A histidine, one of three on the helices of this site, lies among lysines, arginines and a patch of hydrophobic side chains. The target is a bacterial 2,4-dihydroxyhept-2-ene-1,7-dioic acid aldolase, possibly just one domain of it, and a 76-residue minibinder meets it through its third helix.

Target sequence: MADLRGARPMQTEATVATQHGALYIKKLCRHFGHKVPVQRADNKARIEFPFGDCRIVVDDNHVHFTMTVAAPDDLSRAEQVVADHFVRMATHDQPQVVWNRSRS

Starting binder: QLSLEEMFSGIKNKKYRKKHLKIMKKFYKELPKVEKRLEKIGGGSWERFQVEDELFHLYDEAVDIYEAAIEEEENA

Computed backbone of the complex, before any changes:
């Protein structure tokens, strides 16, 4: 059965204000790395979830998330999984994660 | 790498031993529940990860306590 709506990957991004991004991403990568492929180098990381790809860039005052999911139905779950785990790791400043979905 | 028991045996400071023991007790309370669920679901790696998620959180919390304890003992 053809999907007449077009089958584009869904993308979402978040920029989180924190001065503790390096610590939080270390903890996030350790946690997910128990079960899924994780690459971490310098100020960048990539987490390869079964539902999609999560790319992370950390600078002094922010953590930047960019995620792409293969199926539109997985987008909300992907956002919730990453945000809930990040907030759980973020013990110093309780940052908020606000997702902005890409134009498609 | 290190088991929860190996970490615990290396902690000398009484306060950190108490914290680590609390996490170990939570871990071993959850473990049989998780093992039973994993037997029932069979299947895909993501669903199994979701079932195991709290155990991984507990293990990582134990690592944090252990590392803090070792660092403090070396600086004491």
């Amino acid at each position: 059965m053809a999907d007449l709506r077009g089958a584009r990957p869904m993308q979402t991004e978040a920029t989180v204000a924190t001065q503790h991004g390096a610590l939080y991403i270390k903890k996030l990568c350790r946690h997910f790395g128990h079960k899924v492929p994780v690459q971490r180098a310098d100020n960048k990381a990539r987490i390869e979830f079964p539902f999609g790809d999560c790319r992370i860039v950390v600078d002094d005052n922010h953590v930047h998330f960019t995620m792409t999911v293969a199926a539109p139905d997985d987008l909300s779950r992907a956002e919730q999984v990453v945000a809930d785990h990040f907030v759980r790791m973020a013990t110093h400043d309780q940052p908020q994660v606000v997702w902005n979905r890409s134009r498609s | 790498q290190l088991s929860l028991e190996e970490m615990f045996s290396g902690i000398k400071n009484k306060k950190y031993r108490k914290k680590h023991l609390k996490i170990m007790k939570k871990f071993y309370k959850e473990l049989p529940k998780v093992e039973k669920r994993l037997e029932k679901i069979g299947g895909g790696s993501w669903e199994r990860f979701q079932v195991e998620d709290e155990l991984f959180h507990l293990y990582d919390e134990a690592v944090d306590i252990y590392e803090a304890a070792i660092e403090e003992e070396e600086n004491a």

All structures are computed, and each change in binding is a model's assessment of the interface, not a measurement. Every variant is built on and compared with the parent, the best design so far.

## Variant 1: position 57

What does His57Ala do? The binder's His57 rests against target His31, His85 and Arg88, and hydrogen-bonds to His85.

Result: The variant is predicted to bind far more weakly, and the model cannot place it reliably. Alanine probably leaves a gap, with neither the ring nor its hydrogen bond.

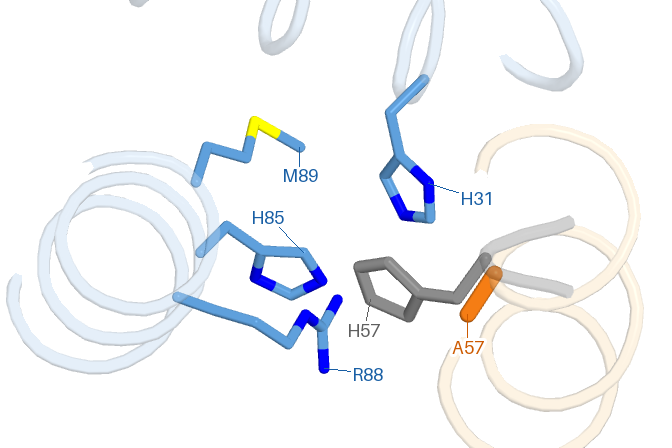
His57Ala near target His31, His85, Arg88 and Met89, with the old side chain gray, the new one orange and the target's residues blue. Dashes in these pictures mark polar contacts in a single prediction; the text follows the consensus of the predictions, so the two can differ.

## Variant 2: positions 56 and 64

How do Phe56Leu and Asp64His fare together? Binder Phe56 lies against target His34 and Lys35, while Asp64 forms salt bridges with target Lys27 and Arg30.

Result: Predicted binding is much worse, with no dependable placement. Losing the ring, the negative charge or both could be responsible.

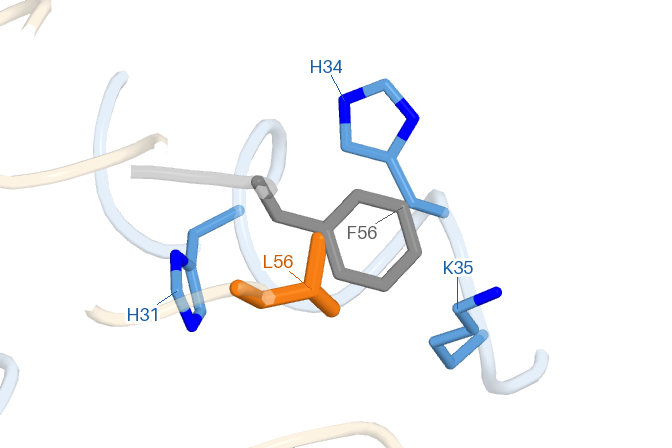
Phe56Leu beside target His31, His34 and Lys35.

## Variant 3: positions 60 and 61

What follows from Asp60Ile with Glu61Tyr? Binder Asp60 forms a salt bridge with target Arg30 and a hydrogen bond with His34. Glu61 pairs with target Arg88.

Result: This pair is predicted to bind far worse, and its position is uncertain. Both arginines lose an acidic partner, a plausible cost that cannot be divided between the swaps.

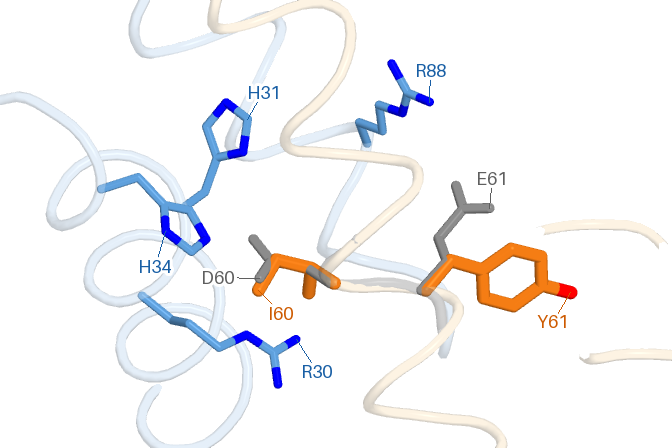
Asp60Ile and Glu61Tyr, overlaid on the parent's pose, with target Arg30, His31, His34 and Arg88.

## Variant 4: positions 52 and 64

What about Glu52Trp with Asp64Tyr? Binder Glu52 makes a salt bridge to target Lys35, and Asp64 to target Lys27 and Arg30.

Result: The model expects much weaker binding and settles on no clear arrangement. Bulky, neutral rings probably suit these positive neighbors poorly, though neither swap is isolated.

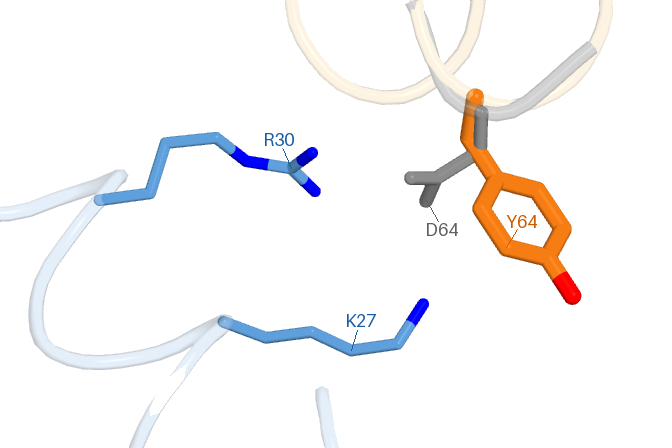
Asp64Tyr, overlaid on the parent's pose, with target Lys27 and Arg30.

## Variant 5: position 64

How does Asp64Asn perform? It keeps the size, but not the charge, of the binder aspartate that pairs with target Lys27 and Arg30.

Result: It is predicted to bind more weakly. Asn64 only grazes those two residues, and binder Asp60 no longer lies snugly against Arg30. Binder Glu67 gains a salt bridge to Arg30, apparently too little to offset the missing charge.

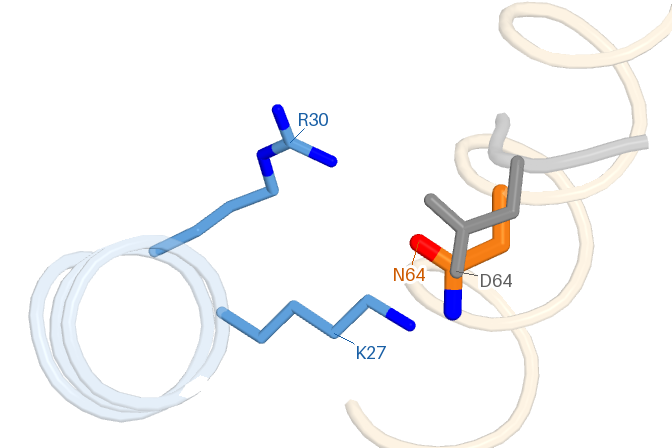
Asp64Asn facing target Lys27 and Arg30.

## Variant 6: positions 56 and 59

What happens with Phe56Pro and Tyr59Met? Both original binder rings touch target His34, and Phe56 also meets Lys35.

Result: Predicted binding falls sharply. The new residues keep those contacts and Pro56 adds target His31, but the binder shifts. Its Glu54 and Asp60 lose their salt bridges to target Arg88 and Arg30. Proline lacks the backbone NH that a helix relies on and may distort it, although methionine could contribute too.

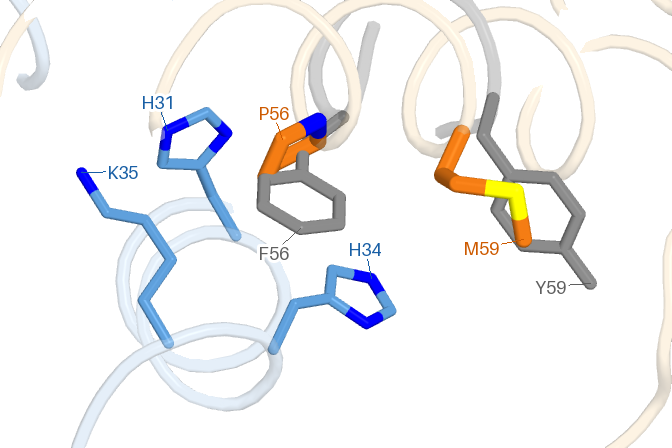
Phe56Pro and Tyr59Met with target His31, His34 and Lys35.

## Variant 7: position 64

What does Asp64Glu change? The binder acid that bridges to target Lys27 and Arg30 grows by one carbon.

Result: The variant is predicted to bind about as well as the parent, which stays. Glu64 leans on Lys27 without either salt bridge, and binder Glu67 replaces Asp60 as Arg30's partner. Keeping negative charge nearby may matter more than the exact pairing.

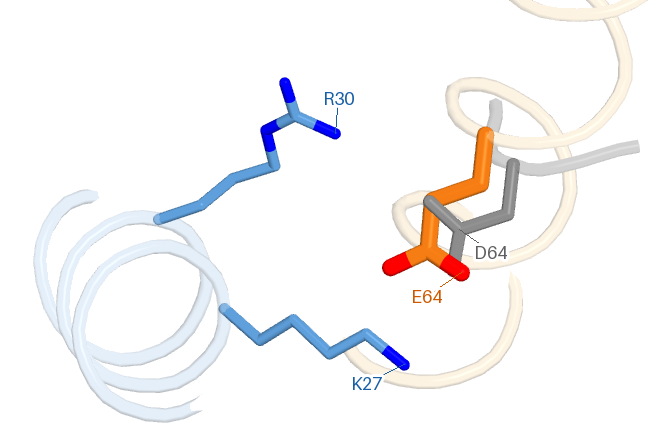
Asp64Glu facing target Lys27 and Arg30.

## Variant 8: position 49

How does Phe49Glu fare? The binder's Phe49 nestles against target Phe32 and Lys35.

Result: It is predicted to bind far more weakly. Glu49 touches Lys35 but not Phe32, and binder His57 loses its hydrogen bond to target His85. New links from binder Asp60 and Glu67 to target Arg30 and Lys26 do not compensate. A charged group is probably ill-suited to this partly hydrophobic spot.

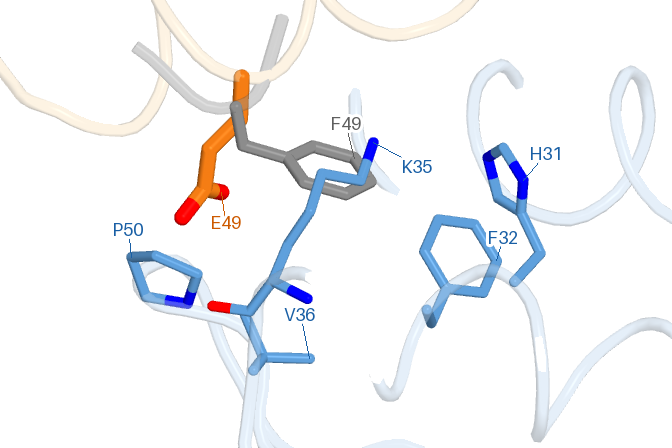
Phe49Glu among target His31, Phe32, Lys35, Val36 and Pro50.

## Variant 9: position 64

What does Asp64Gln bring? A longer, neutral amide replaces the binder's partner for target Lys27 and Arg30.

Result: Much worse binding is predicted. Gln64 hardly reaches either residue. Binder Glu67 again takes Arg30 from Asp60, and binder His57 loses its hydrogen bond to target His85. Glutamate is nearly the same shape and is tolerated, which points to charge as the important property.

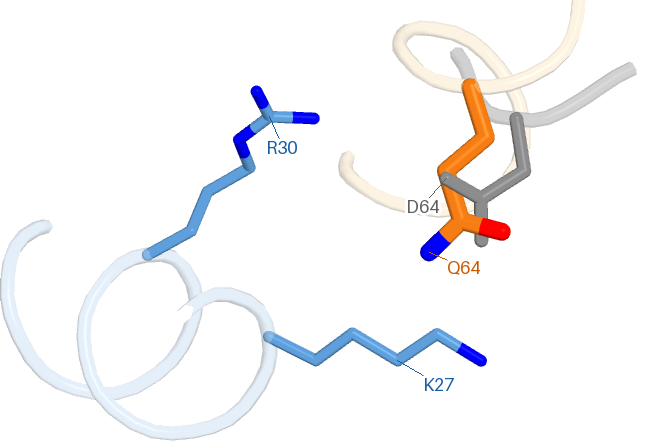
Asp64Gln facing target Lys27 and Arg30.

## Variant 10: positions 54 and 61

What comes of Glu54Arg with Glu61Met? Both binder glutamates form salt bridges with target Arg88.

Result: The pair is predicted to bind much more weakly, with no trustworthy placement. Arg88 loses its acidic partners and may be repelled by the incoming arginine.

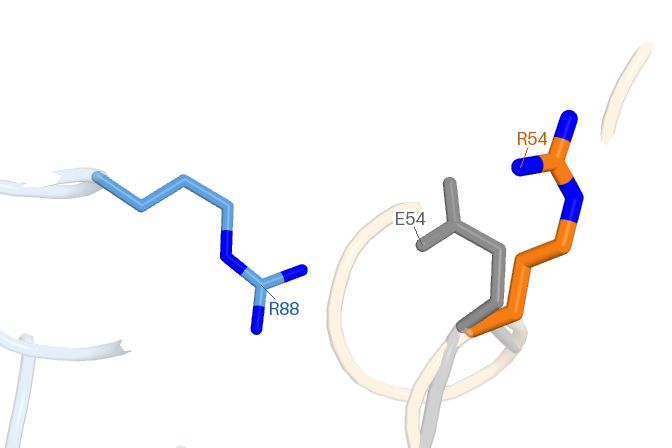
Glu54Arg near target Arg88.

## Variant 11: positions 56 and 57

How do Phe56Tyr and His57Phe combine? Binder Phe56 touches target His34 and Lys35. His57 contacts target His31, His85 and Arg88, hydrogen-bonding to His85.

Result: This variant is predicted to bind worse. Both rings keep their neighbors, and Phe57 also reaches target Met89. Phenylalanine cannot make the hydrogen bond to His85, a likely cost, though the tyrosine may share responsibility.

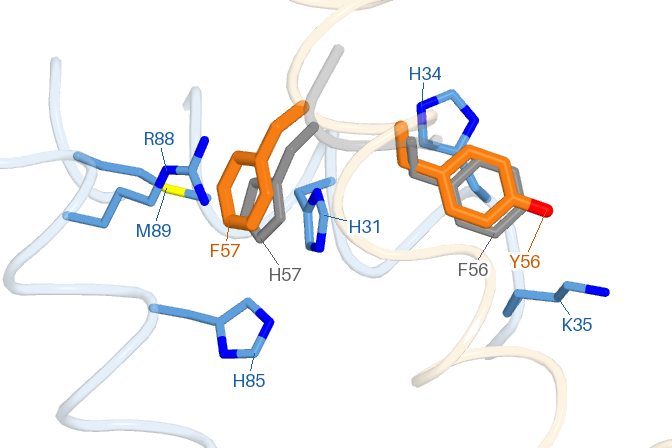
Phe56Tyr and His57Phe with target His31, His34, Lys35, His85, Arg88 and Met89.

## Variant 12: positions 57 and 59

And His57Phe with Tyr59Val? Binder His57 sits against target His31, His85 and Arg88, while Tyr59 covers target His34.

Result: Weaker binding is predicted. Phe57 again fills the space without the hydrogen bond, Val59 scarcely reaches His34, and binder Glu54 loses its bridge to Arg88. Both Phe57 variants suffer less than Ala57, suggesting that a ring does part of histidine's job.

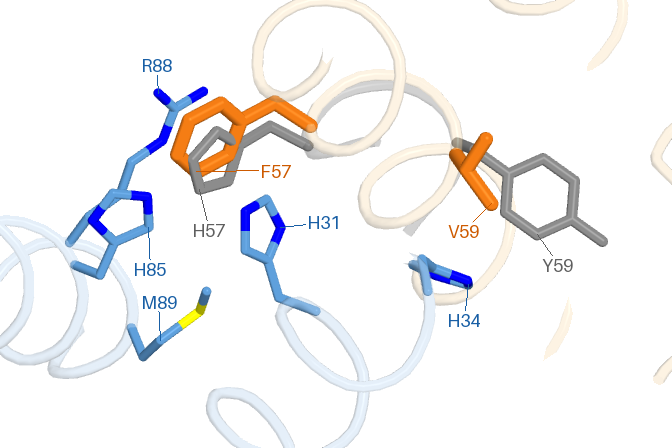
His57Phe and Tyr59Val with target His31, His34, His85, Arg88 and Met89.

## Variant 13: position 63

What does Val63Glu do? The binder's Val63 only brushes target Arg30.

Result: The variant is predicted to bind far worse, and its placement is unresolved. The contacts offer no explanation. Another acid might crowd the binder's Asp60, Asp64 and Glu67, so facing an arginine does not guarantee that one will help.

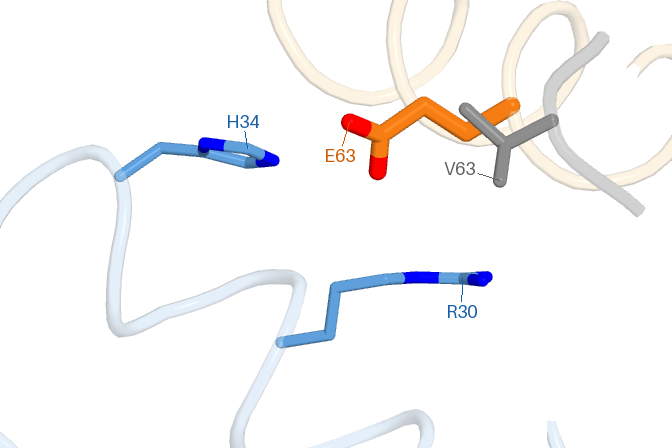
Val63Glu near target Arg30 and His34.

## Variant 14: positions 46 and 63

What follows from Trp46Val with Val63Gly? Binder Trp46 lies on target Phe51 and Val81, while Val63 skims target Arg30.

Result: Predicted binding drops steeply, and no reliable complex emerges. Valine would cover less hydrophobic surface than tryptophan, and glycine could loosen the helix. Either might be the cause.

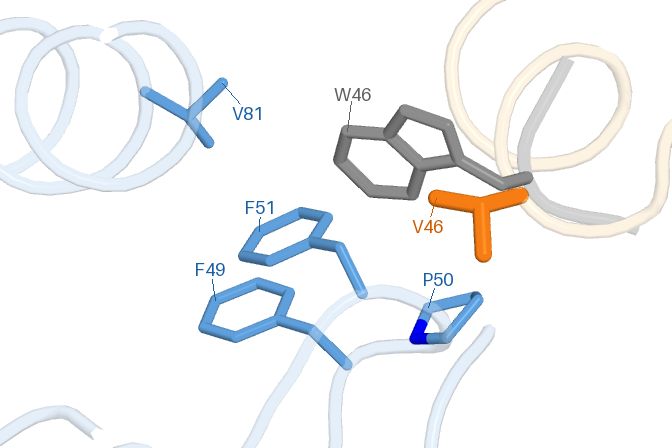
Trp46Val, overlaid on the parent's pose, with target Phe49, Pro50, Phe51 and Val81.

## Variant 15: positions 45 and 56

How do Ser45Tyr and Phe56His fare? Binder Ser45 makes only glancing contact with target Pro50, and Phe56 rests on target His34 and Lys35.

Result: The variant is predicted to bind more tightly and becomes the parent, carrying both swaps forward. Tyr45 spreads over target Val36, Pro50 and Phe51. His56 keeps the old contacts and adds a hydrogen bond to Lys35, while binder Phe49 gains target Val81 and His85. Wider hydrophobic cover and the new bond could both help, so neither swap earns the credit alone.

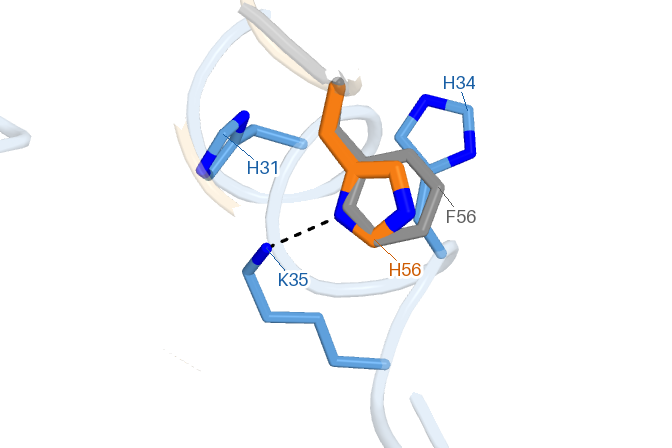
Phe56His beside target His31, His34 and Lys35.

## Variant 16: position 54

What does Glu54Trp do to this parent? Binder Glu54 forms a salt bridge with target Arg88.

Result: It is predicted to bind worse. Trp54 finds no lasting contact with the target, so it seems to give up a charge pair for nothing. Gains elsewhere, including a salt bridge from binder Glu67 to target Lys26, fall short.

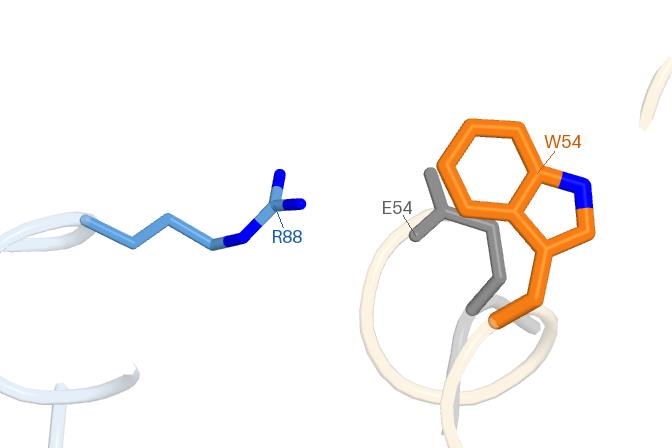
Glu54Trp near target Arg88.

## Variant 17: position 63

What about Val63Ile? It adds one carbon to a binder side chain that just grazes target Arg30.

Result: This variant is predicted to bind better, and the swap is kept. Ile63 touches Arg30 just as lightly, so the contacts do not explain the gain. Isoleucine generally suits helices better than valine and may steady this one.

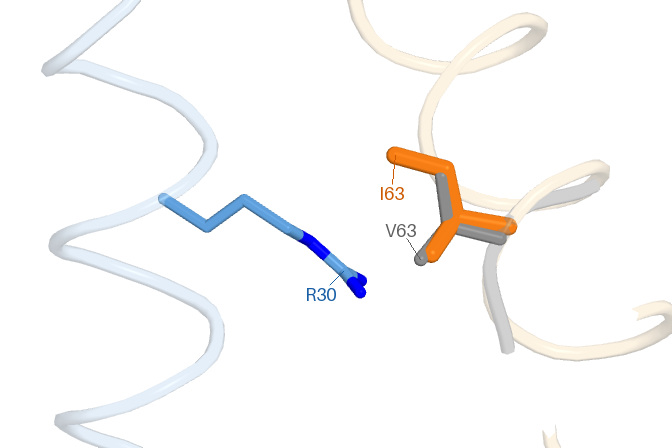
Val63Ile near target Arg30.

## What this target wants

The best design is variant 17, which carries Ser45Tyr, Phe56His and Val63Ile. It has a confidently modelled interface and is predicted to bind far more tightly than the starting binder.

Final binder: QLSLEEMFSGIKNKKYRKKHLKIMKKFYKELPKVEKRLEKIGGGYWERFQVEDELHHLYDEAIDIYEAAIEEEENA

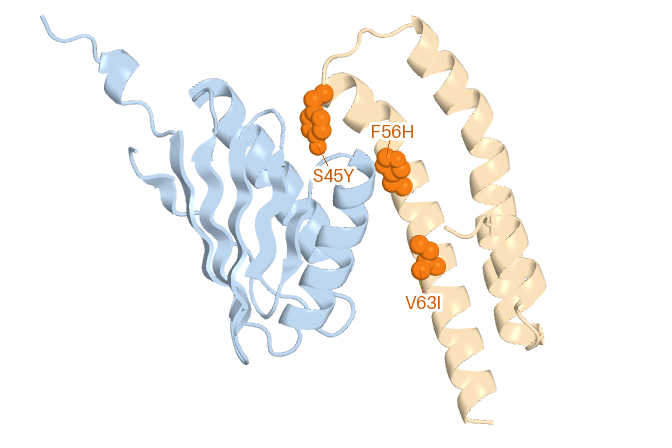
The final complex, with the target pale blue, the binder pale orange and the side chains that differ from the start as orange spheres.

The predictions favor aromatic side chains at one end of the binding helix. Binder Tyr45 and Trp46 cover the hydrophobic patch around target Phe51, and binder Phe49 lies against target Lys35, Val81 and His85.

In the middle, they favor rings that can hydrogen-bond. Binder His57 bonds to target His85 and Arg88, and binder His56 to target Lys35, though His56 is only tested alongside Tyr45. Binder Tyr59 covers target His34. Binder Asp53, never swapped, links target His31, His85 and Lys35.

Acids are favored where they pair with the target's positive charges: binder Glu54 with Arg88, Asp60 with Arg30, and Asp64 with Lys27 and Arg30. Glutamate also serves at binder position 64, while isoleucine does best among the residues tried at 63.

The predictions argue against shrinking binder His57, removing the acid at 54 or 64, and introducing one at 49 or 63. On the less direct evidence of paired swaps, they also discourage proline or glycine within this helix and a small residue in place of Trp46.